The target is ketosteroid isomerase from an unclassified Haladaptatus, possibly a single domain of it.

Target sequence: MDSEVVVRAYYDAIDAHDYETFAGLFAPDVVHYRPDRTIEGRDTLVSFMRDDRPNKETSHELSRIAENGGTTVAEGRLLDADGDVLFAFEDDFSLTDGQITEIRTRTR

Starting nanobody, numbered sequentially along the chain: EVQLVESGGGLVQTGDSLRLSCAASGSTDNIYEMAWFRQAPGKQRELVARVKRSGNIKYADFAKVRFTISRDTAKQTVYLQMSSLRPEDTAVYYCAVVRFDTYYWGQGTQVTVSS

Here is the predicted structure of the unmutated complex.
């Protein structure tokens, strides 16, 4: 499966609250490096996105997706329900056999 | 690490005013929202007021008339001006910020309103 398709599905599943589809995108041992914390494991990442966010009515507005030397980079802005920007981001995705194994998030 | 320090709590009489302050320090980039919550004994923590980076403000119904939230962006400080205080306002008041869509909490400041 095309890495861009998987990466778009990641954002779409978060915004749609489709946590079953979301969980299916990851290797069991996926790691998400965020500016404020590291989330280790598929179950922990799913639980964080489902349960722990102050703002769950979100929209990921993507400006760019590109492949760069075996990773896929997505840039965009996270919007809340009112359309206000929570933060701007750059996410680097590493995939193996069509599953996400690592996400590294930086803020812009 | 973002650190939050509340001040301004204390013991006051019914009808008095208090001004709470909360200063954010350390990692203060990308603070999206600053807020006040409160928790009375035996009750759940509840939102009092919040102000977004955009300036958009929301108050709980009980706070709309008597409380005013404001933010000094240069000092990364949020205030809660409370007027016409009542015994039912007695609670620990917590400062909170939202950063990377995650809550960060202060330790709380006690407000006690006597009859």
């Amino acid at each position: 499966m095309d890495s861009e398709v998987v990466v778009r599905a990641y954002y779409d599943a978060i915004d749609a609250h489709d946590y079953e589809t979301f969980a299916g995108l990851f290797a069991p041992d996926v790691v998400h490096y965020r500016p404020d914390r590291t989330i280790e494991g598929r179950d922990t990442l799913v639980s964080f996105m489902r349960d722990d966010r102050p703002n769950k009515e979100t929209s990921h507005e993507l400006s760019r997706i590109a492949e760069n030397g075996g990773t896929t980079v997505a840039e965009g802005r996270l919007l809340d329900a009112d359309g206000d920007v929570l933060f701007a981001f750059e996410d680097d995705f590493s995939l193996t056999d069509g599953q996400i194994t690592e996400i590294r998030t930086r803020t812009r | 690490e973002v650190q939050l320090v509340e001040s301004g709590g204390g013991l006051v009489q019914t009808g008095d005013s208090l001004r709470l302050s909360c200063a954010a320090s350390g990692s203060t980039d990308n603070i999206y929202e600053m807020a006040w919550f409160r928790q009375a004994p035996g009750k759940q923590r509840e939102l009092v007021a919040r102000v977004k980076r955009s300036g958009n403000i929301k108050y709980a119904d009980f706070a709309k008339v008597r409380f005013t939230i404001s933010r000094d962006t240069a000092k990364q400080t949020v205030y809660l001006q409370m007027s016409s205080l009542r015994p039912e306002d007695t609670a620990v008041y917590y400062c909170a910020v939202v950063r990377f869509d995650t809550y960060y909490w202060g330790q709380g400041t006690q407000v006690t309103v006597s009859s």

All structures and binding effects described here are predicted by computer, not measured at the bench.

## Mutant 1: tyrosine 32 to valine

The binder's Tyr32, in CDR1, hydrogen bonds to the target's Asp80 and rests against Asp84, Val85 and Leu86. Swapping it for valine is predicted to weaken affinity, so the starting design remains the parent.

Val32 reaches only Leu86, and contacts in CDR3 also shift. With no hydroxyl and a much shorter side chain, valine probably cannot serve both the acidic and the greasy parts of this surface.

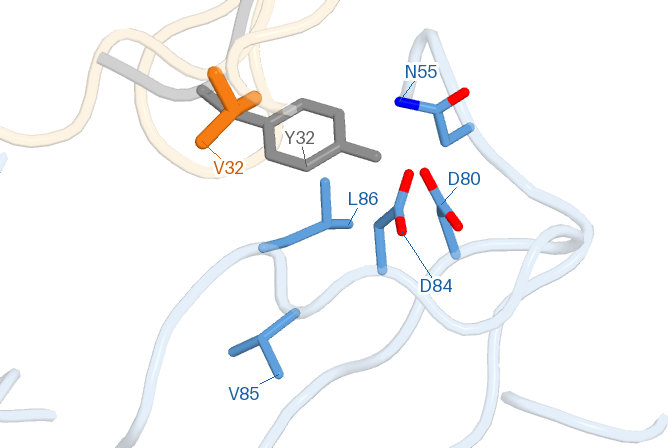
Tyrosine 32 (gray) to valine (orange), with the target's Asn55, Asp80, Asp84, Val85 and Leu86 in blue. Each close-up shows one of several predicted models, with close polar atoms joined by dashes; the discussion ignores those that don't recur across predictions.

## Mutant 2: threonine 102 to serine

Thr102, in CDR3, only grazes the target's Arg34, Asp36, Arg37, Phe48 and Pro54. If you make it a serine, predicted binding stays about where it is, and the parent is kept.

Ser102 hydrogen bonds to Asp36 and Arg37, while the binder loses backbone-mediated bonds to the target's Arg34 and Asn55. Gains and losses may simply cancel.

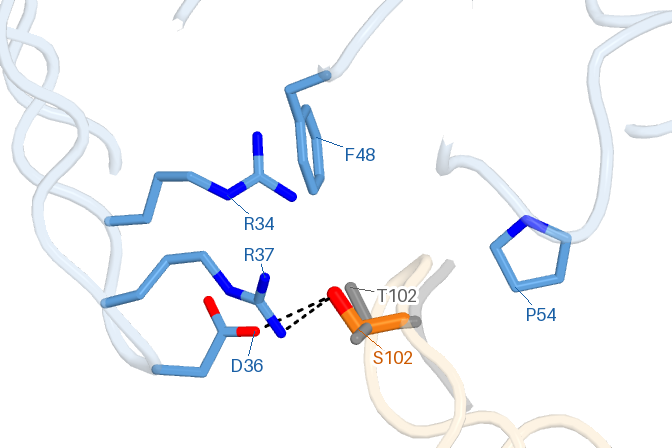
Threonine 102 to serine, with the target's Arg34, Asp36, Arg37, Phe48 and Pro54.

## Mutant 3: serine 54 to aspartate

The binder's Ser54, in CDR2, lies at the edge of contact with the target's Asp84. The aspartate mutant looks like a large step backward in predicted binding and is dropped.

Asp54 puts a negative charge beside Asp84, in a target loop that also carries Asp80 and Asp82. Repulsion is the likely cause. Even a lightly engaged position can matter when its neighbor is charged.

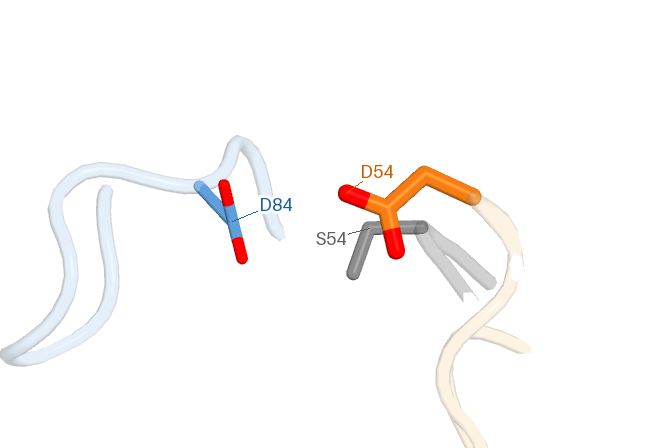
Serine 54 to aspartate, beside the target's Asp84.

## Mutant 4: aspartate 101 to glutamate

Asp101, in CDR3, lies against the target's Pro54 and Asn55, hydrogen bonding to both the side chain and backbone of Asn55. With glutamate here, the model points to a probably better binder. This mutant becomes the parent.

Glu101 forms a salt bridge with the target's Arg34 and nestles against its Arg53, Leu78 and Phe87. Next door, the binder's Thr102 gains hydrogen bonds to Asp36 and Arg37, though a few contacts elsewhere are lost. The extra methylene probably lets the acid meet Arg34 comfortably while burying more carbon against nonpolar residues.

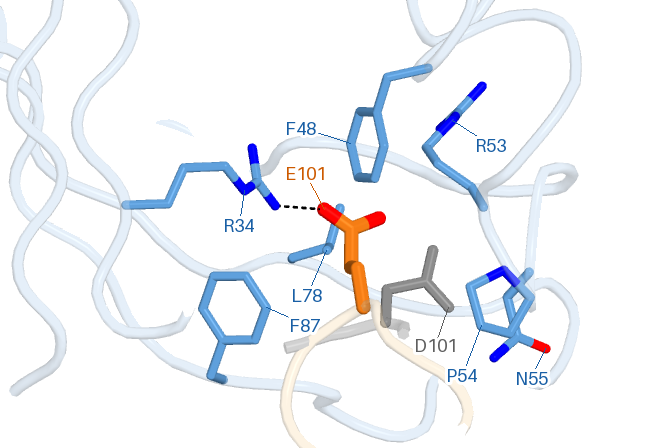
Aspartate 101 to glutamate, with target residues including Arg34, Arg53, Asn55, Leu78 and Phe87.

## Mutant 5: phenylalanine 100 to alanine

Phe100, in CDR3, sits against the target's Pro35, Asp36, Phe87 and Thr107. The alanine variant is predicted to bind neither better nor worse than the parent and is not carried forward.

Ala100 touches only Asp36, but the binder's Arg99 gains a salt bridge to that residue and its Asn30 meets the target's Arg108. These adjustments may offset the missing ring. A well-connected residue is not necessarily essential.

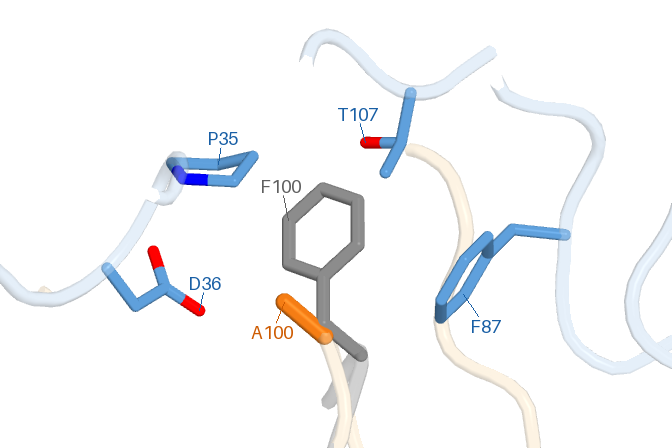
Phenylalanine 100 to alanine, with the target's Pro35, Asp36, Phe87 and Thr107.

## Mutant 6: asparagine 30 to aspartate

Asn30, in CDR1, brushes the target's Leu86, Phe87 and Thr107. Changing it to aspartate leaves predicted affinity essentially as it is, so the parent stands.

Asp30 merely skims Thr107, and a few contacts gained elsewhere bring no net benefit. Unlike the aspartate tried at binder position 54, this one meets no target acid, which may be why it is tolerated.

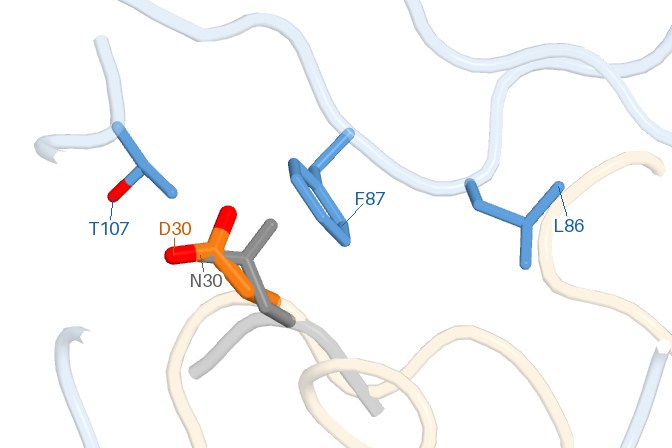
Asparagine 30 to aspartate, with the target's Leu86, Phe87 and Thr107.

## Mutant 7: threonine 102 to arginine

In the current parent, Thr102 hydrogen bonds to the target's Asp36 and Arg37. Put arginine in its place and predicted binding goes up. The new parent carries both Glu101 and Arg102.

Arg102 lies against Arg37 despite their like charges. The binder's Tyr104 regains a hydrogen bond to Asp36, and its Tyr32 settles against Asp80. The contacts do not fully explain the gain. Arginine side chains can stack, and nearby target acids such as Asp36 may soften the repulsion.

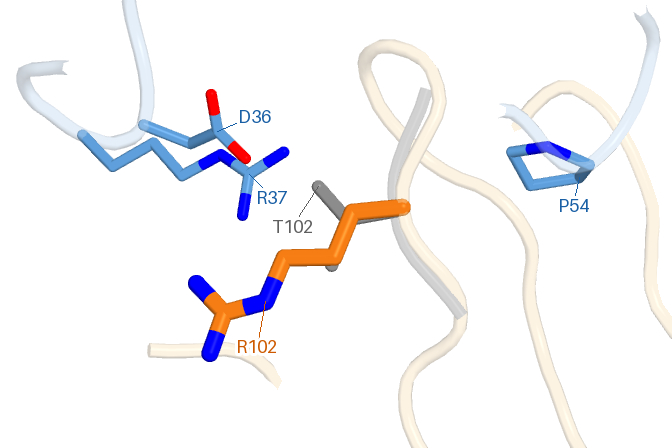
Threonine 102 to arginine, with the target's Asp36, Arg37 and Pro54.

## Mutant 8: tyrosine 32 to leucine

The binder's Tyr32 now hydrogen bonds to the target's Asp80 and leans on Asp80, Val85 and Leu86. The leucine mutant looks like a major setback in the predictions and is discarded.

Like valine, Leu32 keeps only Leu86. The binder's Arg53 also loses its bond to the Val85 backbone, and its Phe100 parts from Phe87. Hydrophobic bulk alone seems a poor substitute for a ring that delivers a hydroxyl to Asp80.

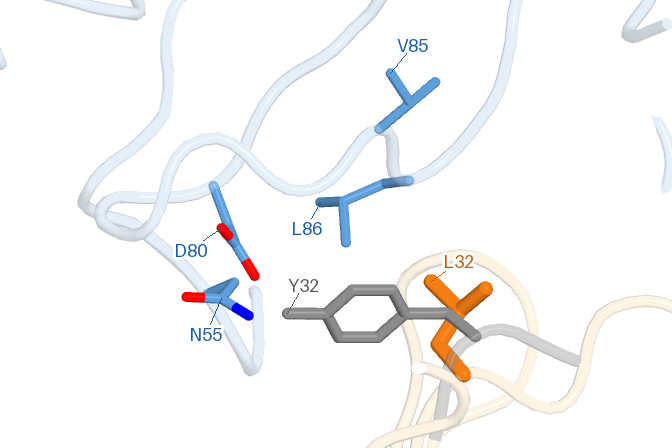
Tyrosine 32 to leucine, with the target's Asn55, Asp80, Val85 and Leu86.

## Mutant 9: arginine 99 to lysine

Arg99, in CDR3, makes only glancing contact with the target's Asp36. Lysine here is computed to be a probably neutral change, and the parent stays.

Lys99 is just as loosely engaged with Asp36. The swap preserves the positive charge and disturbs no firm contact, which likely explains the lack of effect.

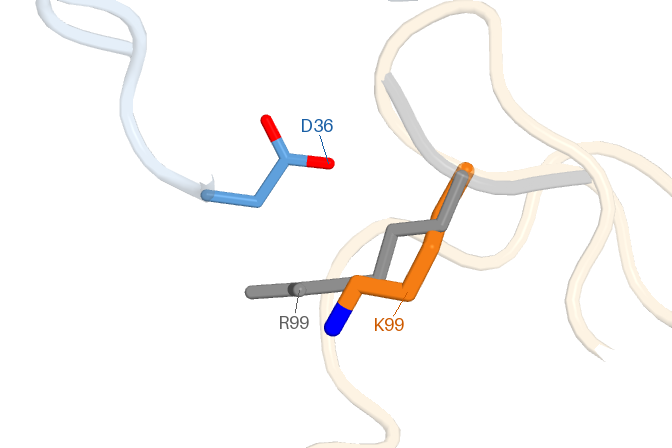
Arginine 99 to lysine, near the target's Asp36.

## Mutant 10: lysine 52 to tyrosine

Lys52, in CDR2, forms salt bridges with the target's Asp80, Asp82 and Asp84. The tyrosine variant is predicted to be a far worse binder than the parent and is set aside.

Tyr52 hydrogen bonds to Asp80 and touches Asp84 and Leu86, but the salt bridges are gone. The binder's Tyr32 also leaves Asp80 for Phe87 and Thr107. A neutral ring probably cannot replace a positive charge amid clustered acids, and it may crowd out its neighbor.

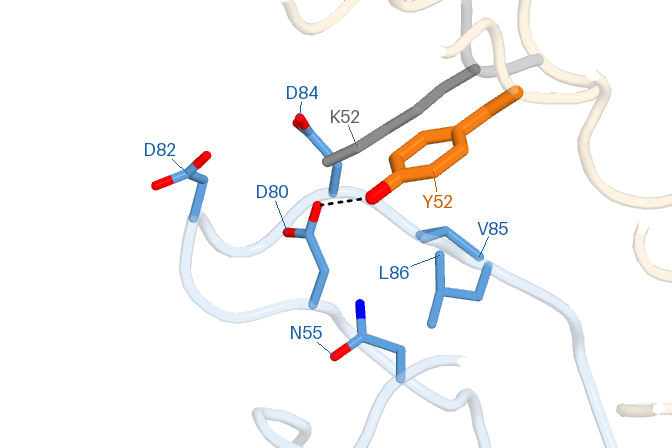
Lysine 52 to tyrosine, with target residues including Asp80, Asp82, Asp84 and Leu86.

## Mutant 11: glutamate 101 to aspartate

The binder's Glu101 pairs with the target's Arg34 and contacts its Arg53, Leu78 and Phe87. Returning to aspartate, now alongside Arg102, sharply weakens predicted affinity. Glutamate is retained.

Asp101 falls back to hydrogen bonding with Asn55, giving up Arg34 and the nonpolar contacts. A new salt bridge from the binder's Arg102 to Asp36 does not make up for it. Since both acids carry the same charge, reach is the likely difference.

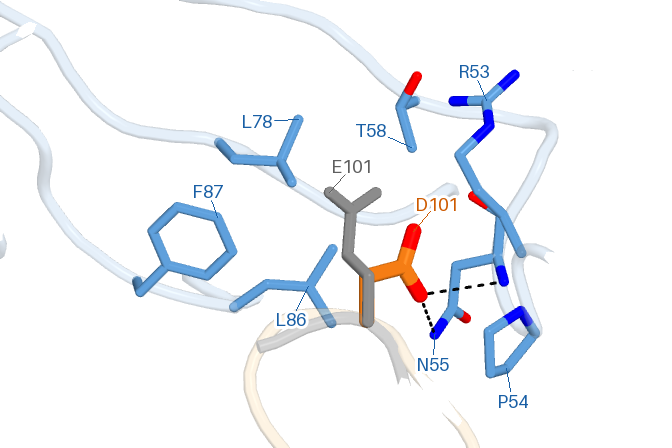
Glutamate 101 to aspartate, with target residues including Arg53, Pro54, Asn55, Leu78 and Phe87.

## Mutant 12: tyrosine 103 to lysine

Tyr103, in CDR3, rests on the target's Pro54. If you swap in lysine, predicted binding goes down, so the parent keeps its tyrosine.

Lys103 hardly reaches the proline, and the binder's Tyr104 loses its hydrogen bond to Asp36. Aromatic rings stack well on proline, and a flexible, charged chain probably offers no comparable flat face.

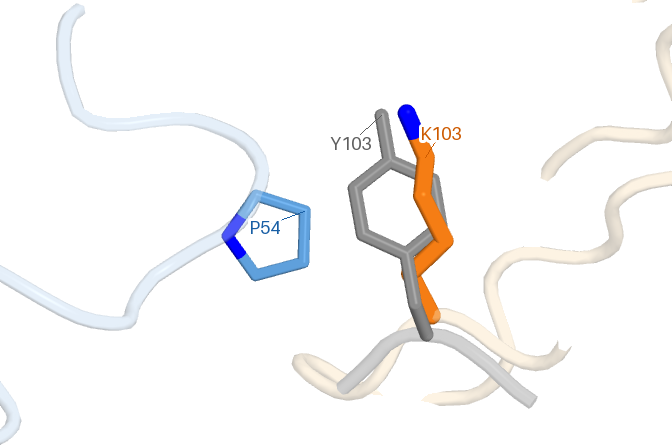
Tyrosine 103 to lysine, beside the target's Pro54.

## Mutant 13: arginine 102 to leucine

The binder's Arg102 lies alongside the target's Arg37, positive charge near positive charge. The leucine mutant looks like a big step backward in modelled binding and is not kept.

Leu102 touches Arg37, Phe48 and Asp52, so it has more partners and no charge conflict, yet fares worse. The contacts give no clear reason. One possibility is that a purely greasy side chain shields charged groups from water without offering them a polar partner.

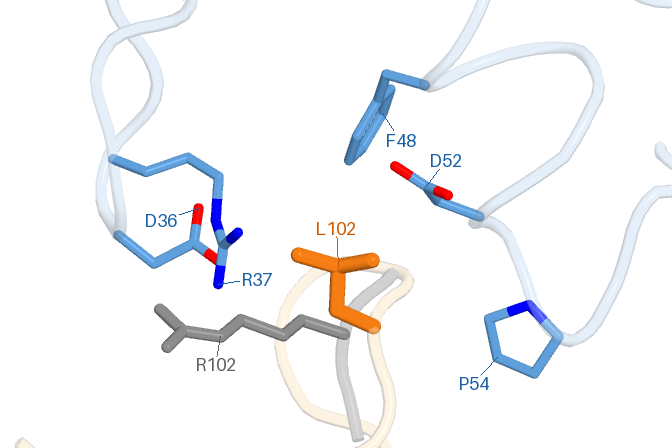
Arginine 102 to leucine, with the target's Asp36, Arg37, Phe48, Asp52 and Pro54.

## Mutant 14: asparagine 56 to serine

Asn56, in CDR2, sits on the fringe of the target's Asp82 and Asp84. Serine is predicted to make little difference, and the parent is unchanged.

Ser56 stays in faint contact with Asp84. Both side chains are small, polar and neutral, and neither seems close enough to contribute much.

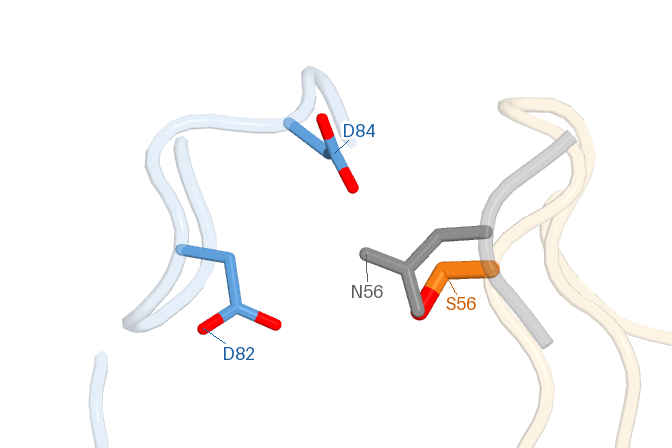
Asparagine 56 to serine, near the target's Asp82 and Asp84.

## Mutant 15: arginine 102 to histidine

Here the binder's Arg102, which leans on the target's Arg37, is swapped for histidine. This variant is predicted to bind less well than the parent, so arginine stays.

His102 hydrogen bonds to Arg37 and lies against it and Phe48. The loss is smaller than with leucine, which fits a preference for polar groups. Arginine's length and charge may suit the surroundings best, though the contacts alone do not show why.

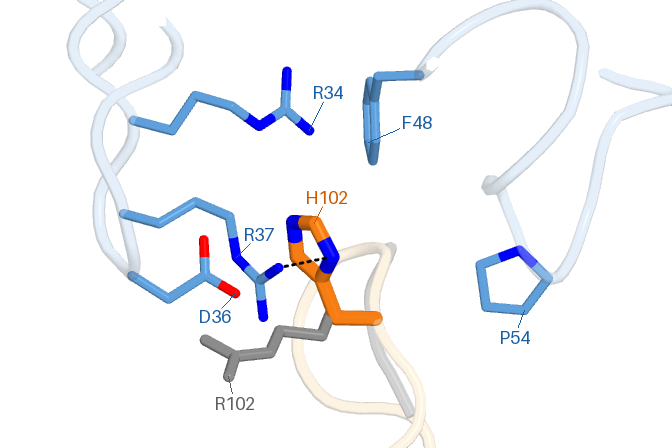
Arginine 102 to histidine, with the target's Arg34, Asp36, Arg37, Phe48 and Pro54.

## Mutant 16: arginine 53 to glutamate

The binder's Arg53, in CDR2, hydrogen bonds to the backbone of the target's Val85 and Leu86. Reversing its charge with glutamate leaves predicted affinity about the same, and the parent is retained.

Glu53 makes no lasting contact with the target. The lost bonds may be worth little because water can replace them. The new acid, unlike one at binder position 54, is not seen pressing against a target aspartate.

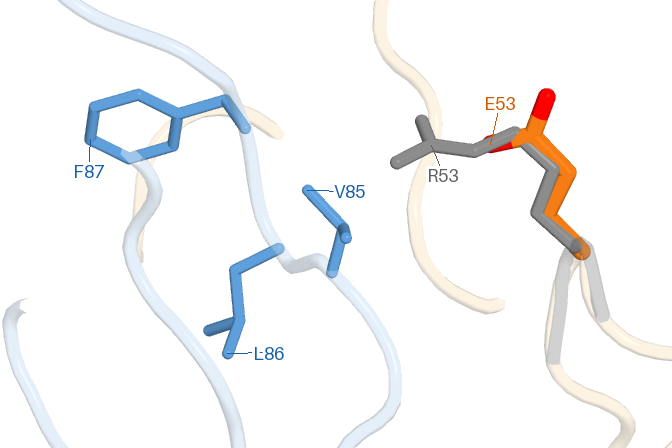
Arginine 53 to glutamate, with the target's Val85, Leu86 and Phe87.

## Mutant 17: glutamate 101 to tryptophan

The binder's Glu101 holds the target's Arg34 in a salt bridge while fitting against its Arg53, Leu78 and Phe87. Make it a tryptophan and predicted binding drops steeply. The swap is discarded.

The model cannot place this mutant reliably, so there are no new contacts to interpret. Tryptophan lacks the negative charge and is probably too bulky for a space that suits a slender glutamate.

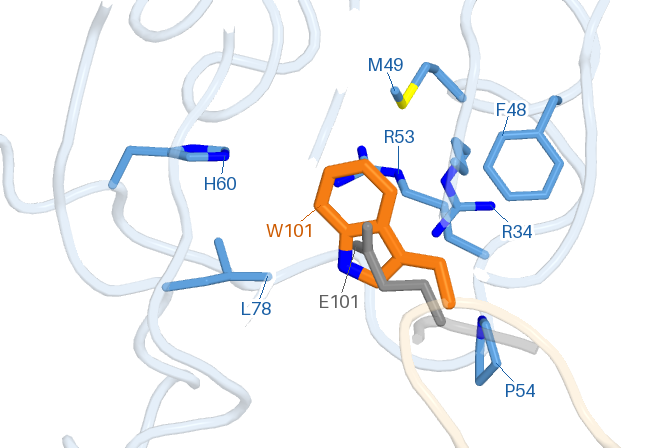
Glutamate 101 to tryptophan, with target residues including Arg34, Phe48, Arg53, Pro54 and Leu78.

## Mutant 18: tyrosine 32 to tryptophan

The binder's Tyr32 spans the target's Asp80, Val85 and Leu86, hydrogen bonding to Asp80. The tryptophan mutant looks like a step down in predicted binding, and tyrosine is kept.

Trp32 turns toward Leu78, Leu86 and Phe87 and bonds to the Leu86 backbone, while the binder's Glu101 loses touch with Phe87. Valine, leucine and tryptophan all forfeit the bond to Asp80, which suggests that tyrosine's hydroxyl matters as well as its ring.

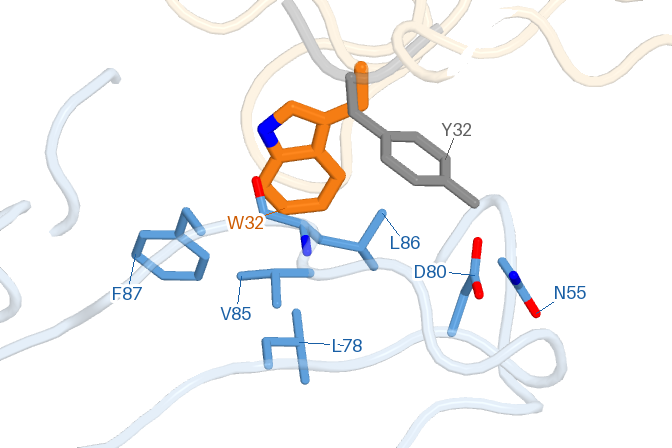
Tyrosine 32 to tryptophan, with target residues including Leu78, Asp80, Val85, Leu86 and Phe87.

## Mutant 19: asparagine 30 to threonine

The binder's Asn30 lightly brushes the target's Phe87 and Thr107. Threonine is predicted to be a roughly neutral change, and the parent stands.

Thr30 has no persistent partner on the target. Together with the aspartate result, this suggests that position 30 lies outside the working interface.

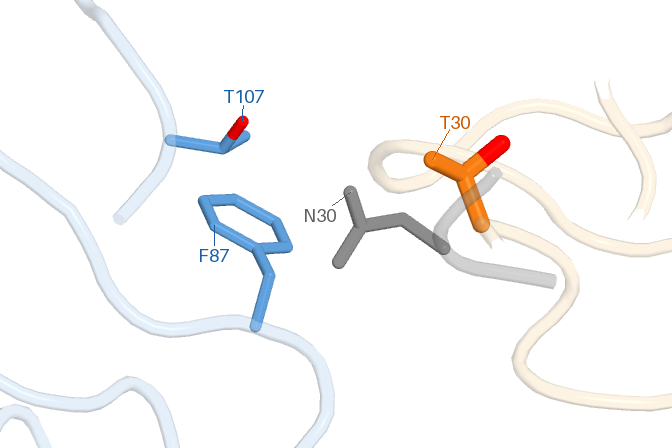
Asparagine 30 to threonine, near the target's Phe87 and Thr107.

## What this target wants from a binder

The best design is mutant 7, which carries aspartate 101 to glutamate and threonine 102 to arginine. It is predicted to bind far better than the starting nanobody, and its interface is modelled with confidence.

Final sequence: EVQLVESGGGLVQTGDSLRLSCAASGSTDNIYEMAWFRQAPGKQRELVARVKRSGNIKYADFAKVRFTISRDTAKQTVYLQMSSLRPEDTAVYYCAVVRFERYYWGQGTQVTVSS

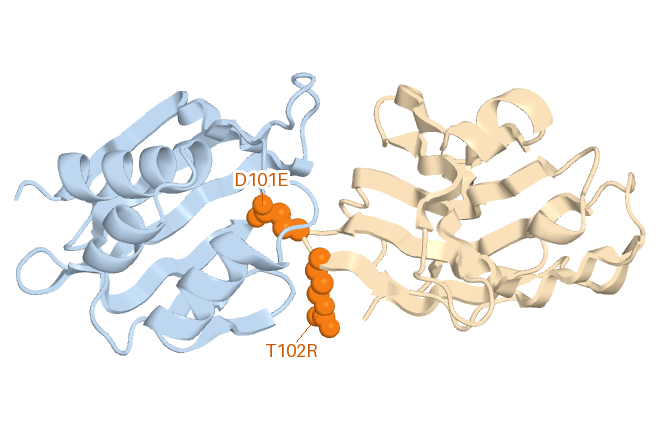
The whole final complex, with the target in pale blue, the binder in pale orange and the side chains that differ from the start as orange spheres.

The predictions favor a binder that answers the target's charges. At the acidic loop of Asp80, Asp82 and Asp84, they favor a positive lysine at binder position 52 and a tyrosine at 32 that bonds to Asp80 while covering Val85 and Leu86. A small, neutral serine suits position 54, where it hydrogen bonds to Asp84 in the final model.

In CDR3, they favor glutamate at 101, long enough to pair with the target's Arg34 and slim enough to fit beside Leu78 and Phe87. Arginine is the best residue tried at 102, despite the nearby Arg37 of the target, and a tyrosine ring at 103 suits the target's Pro54. The binder's Val98 and Tyr104 also make contact but remain untested. Binder positions 30, 53, 56, 99 and 100 tolerate the swaps tried, with no predicted gain.

The changes to avoid, by these predictions, are an acid at binder position 54, loss of the charge at 52, aliphatic or larger replacements at 32, a shorter or much bulkier residue at 101, leucine or histidine at 102, and lysine in place of the ring at 103.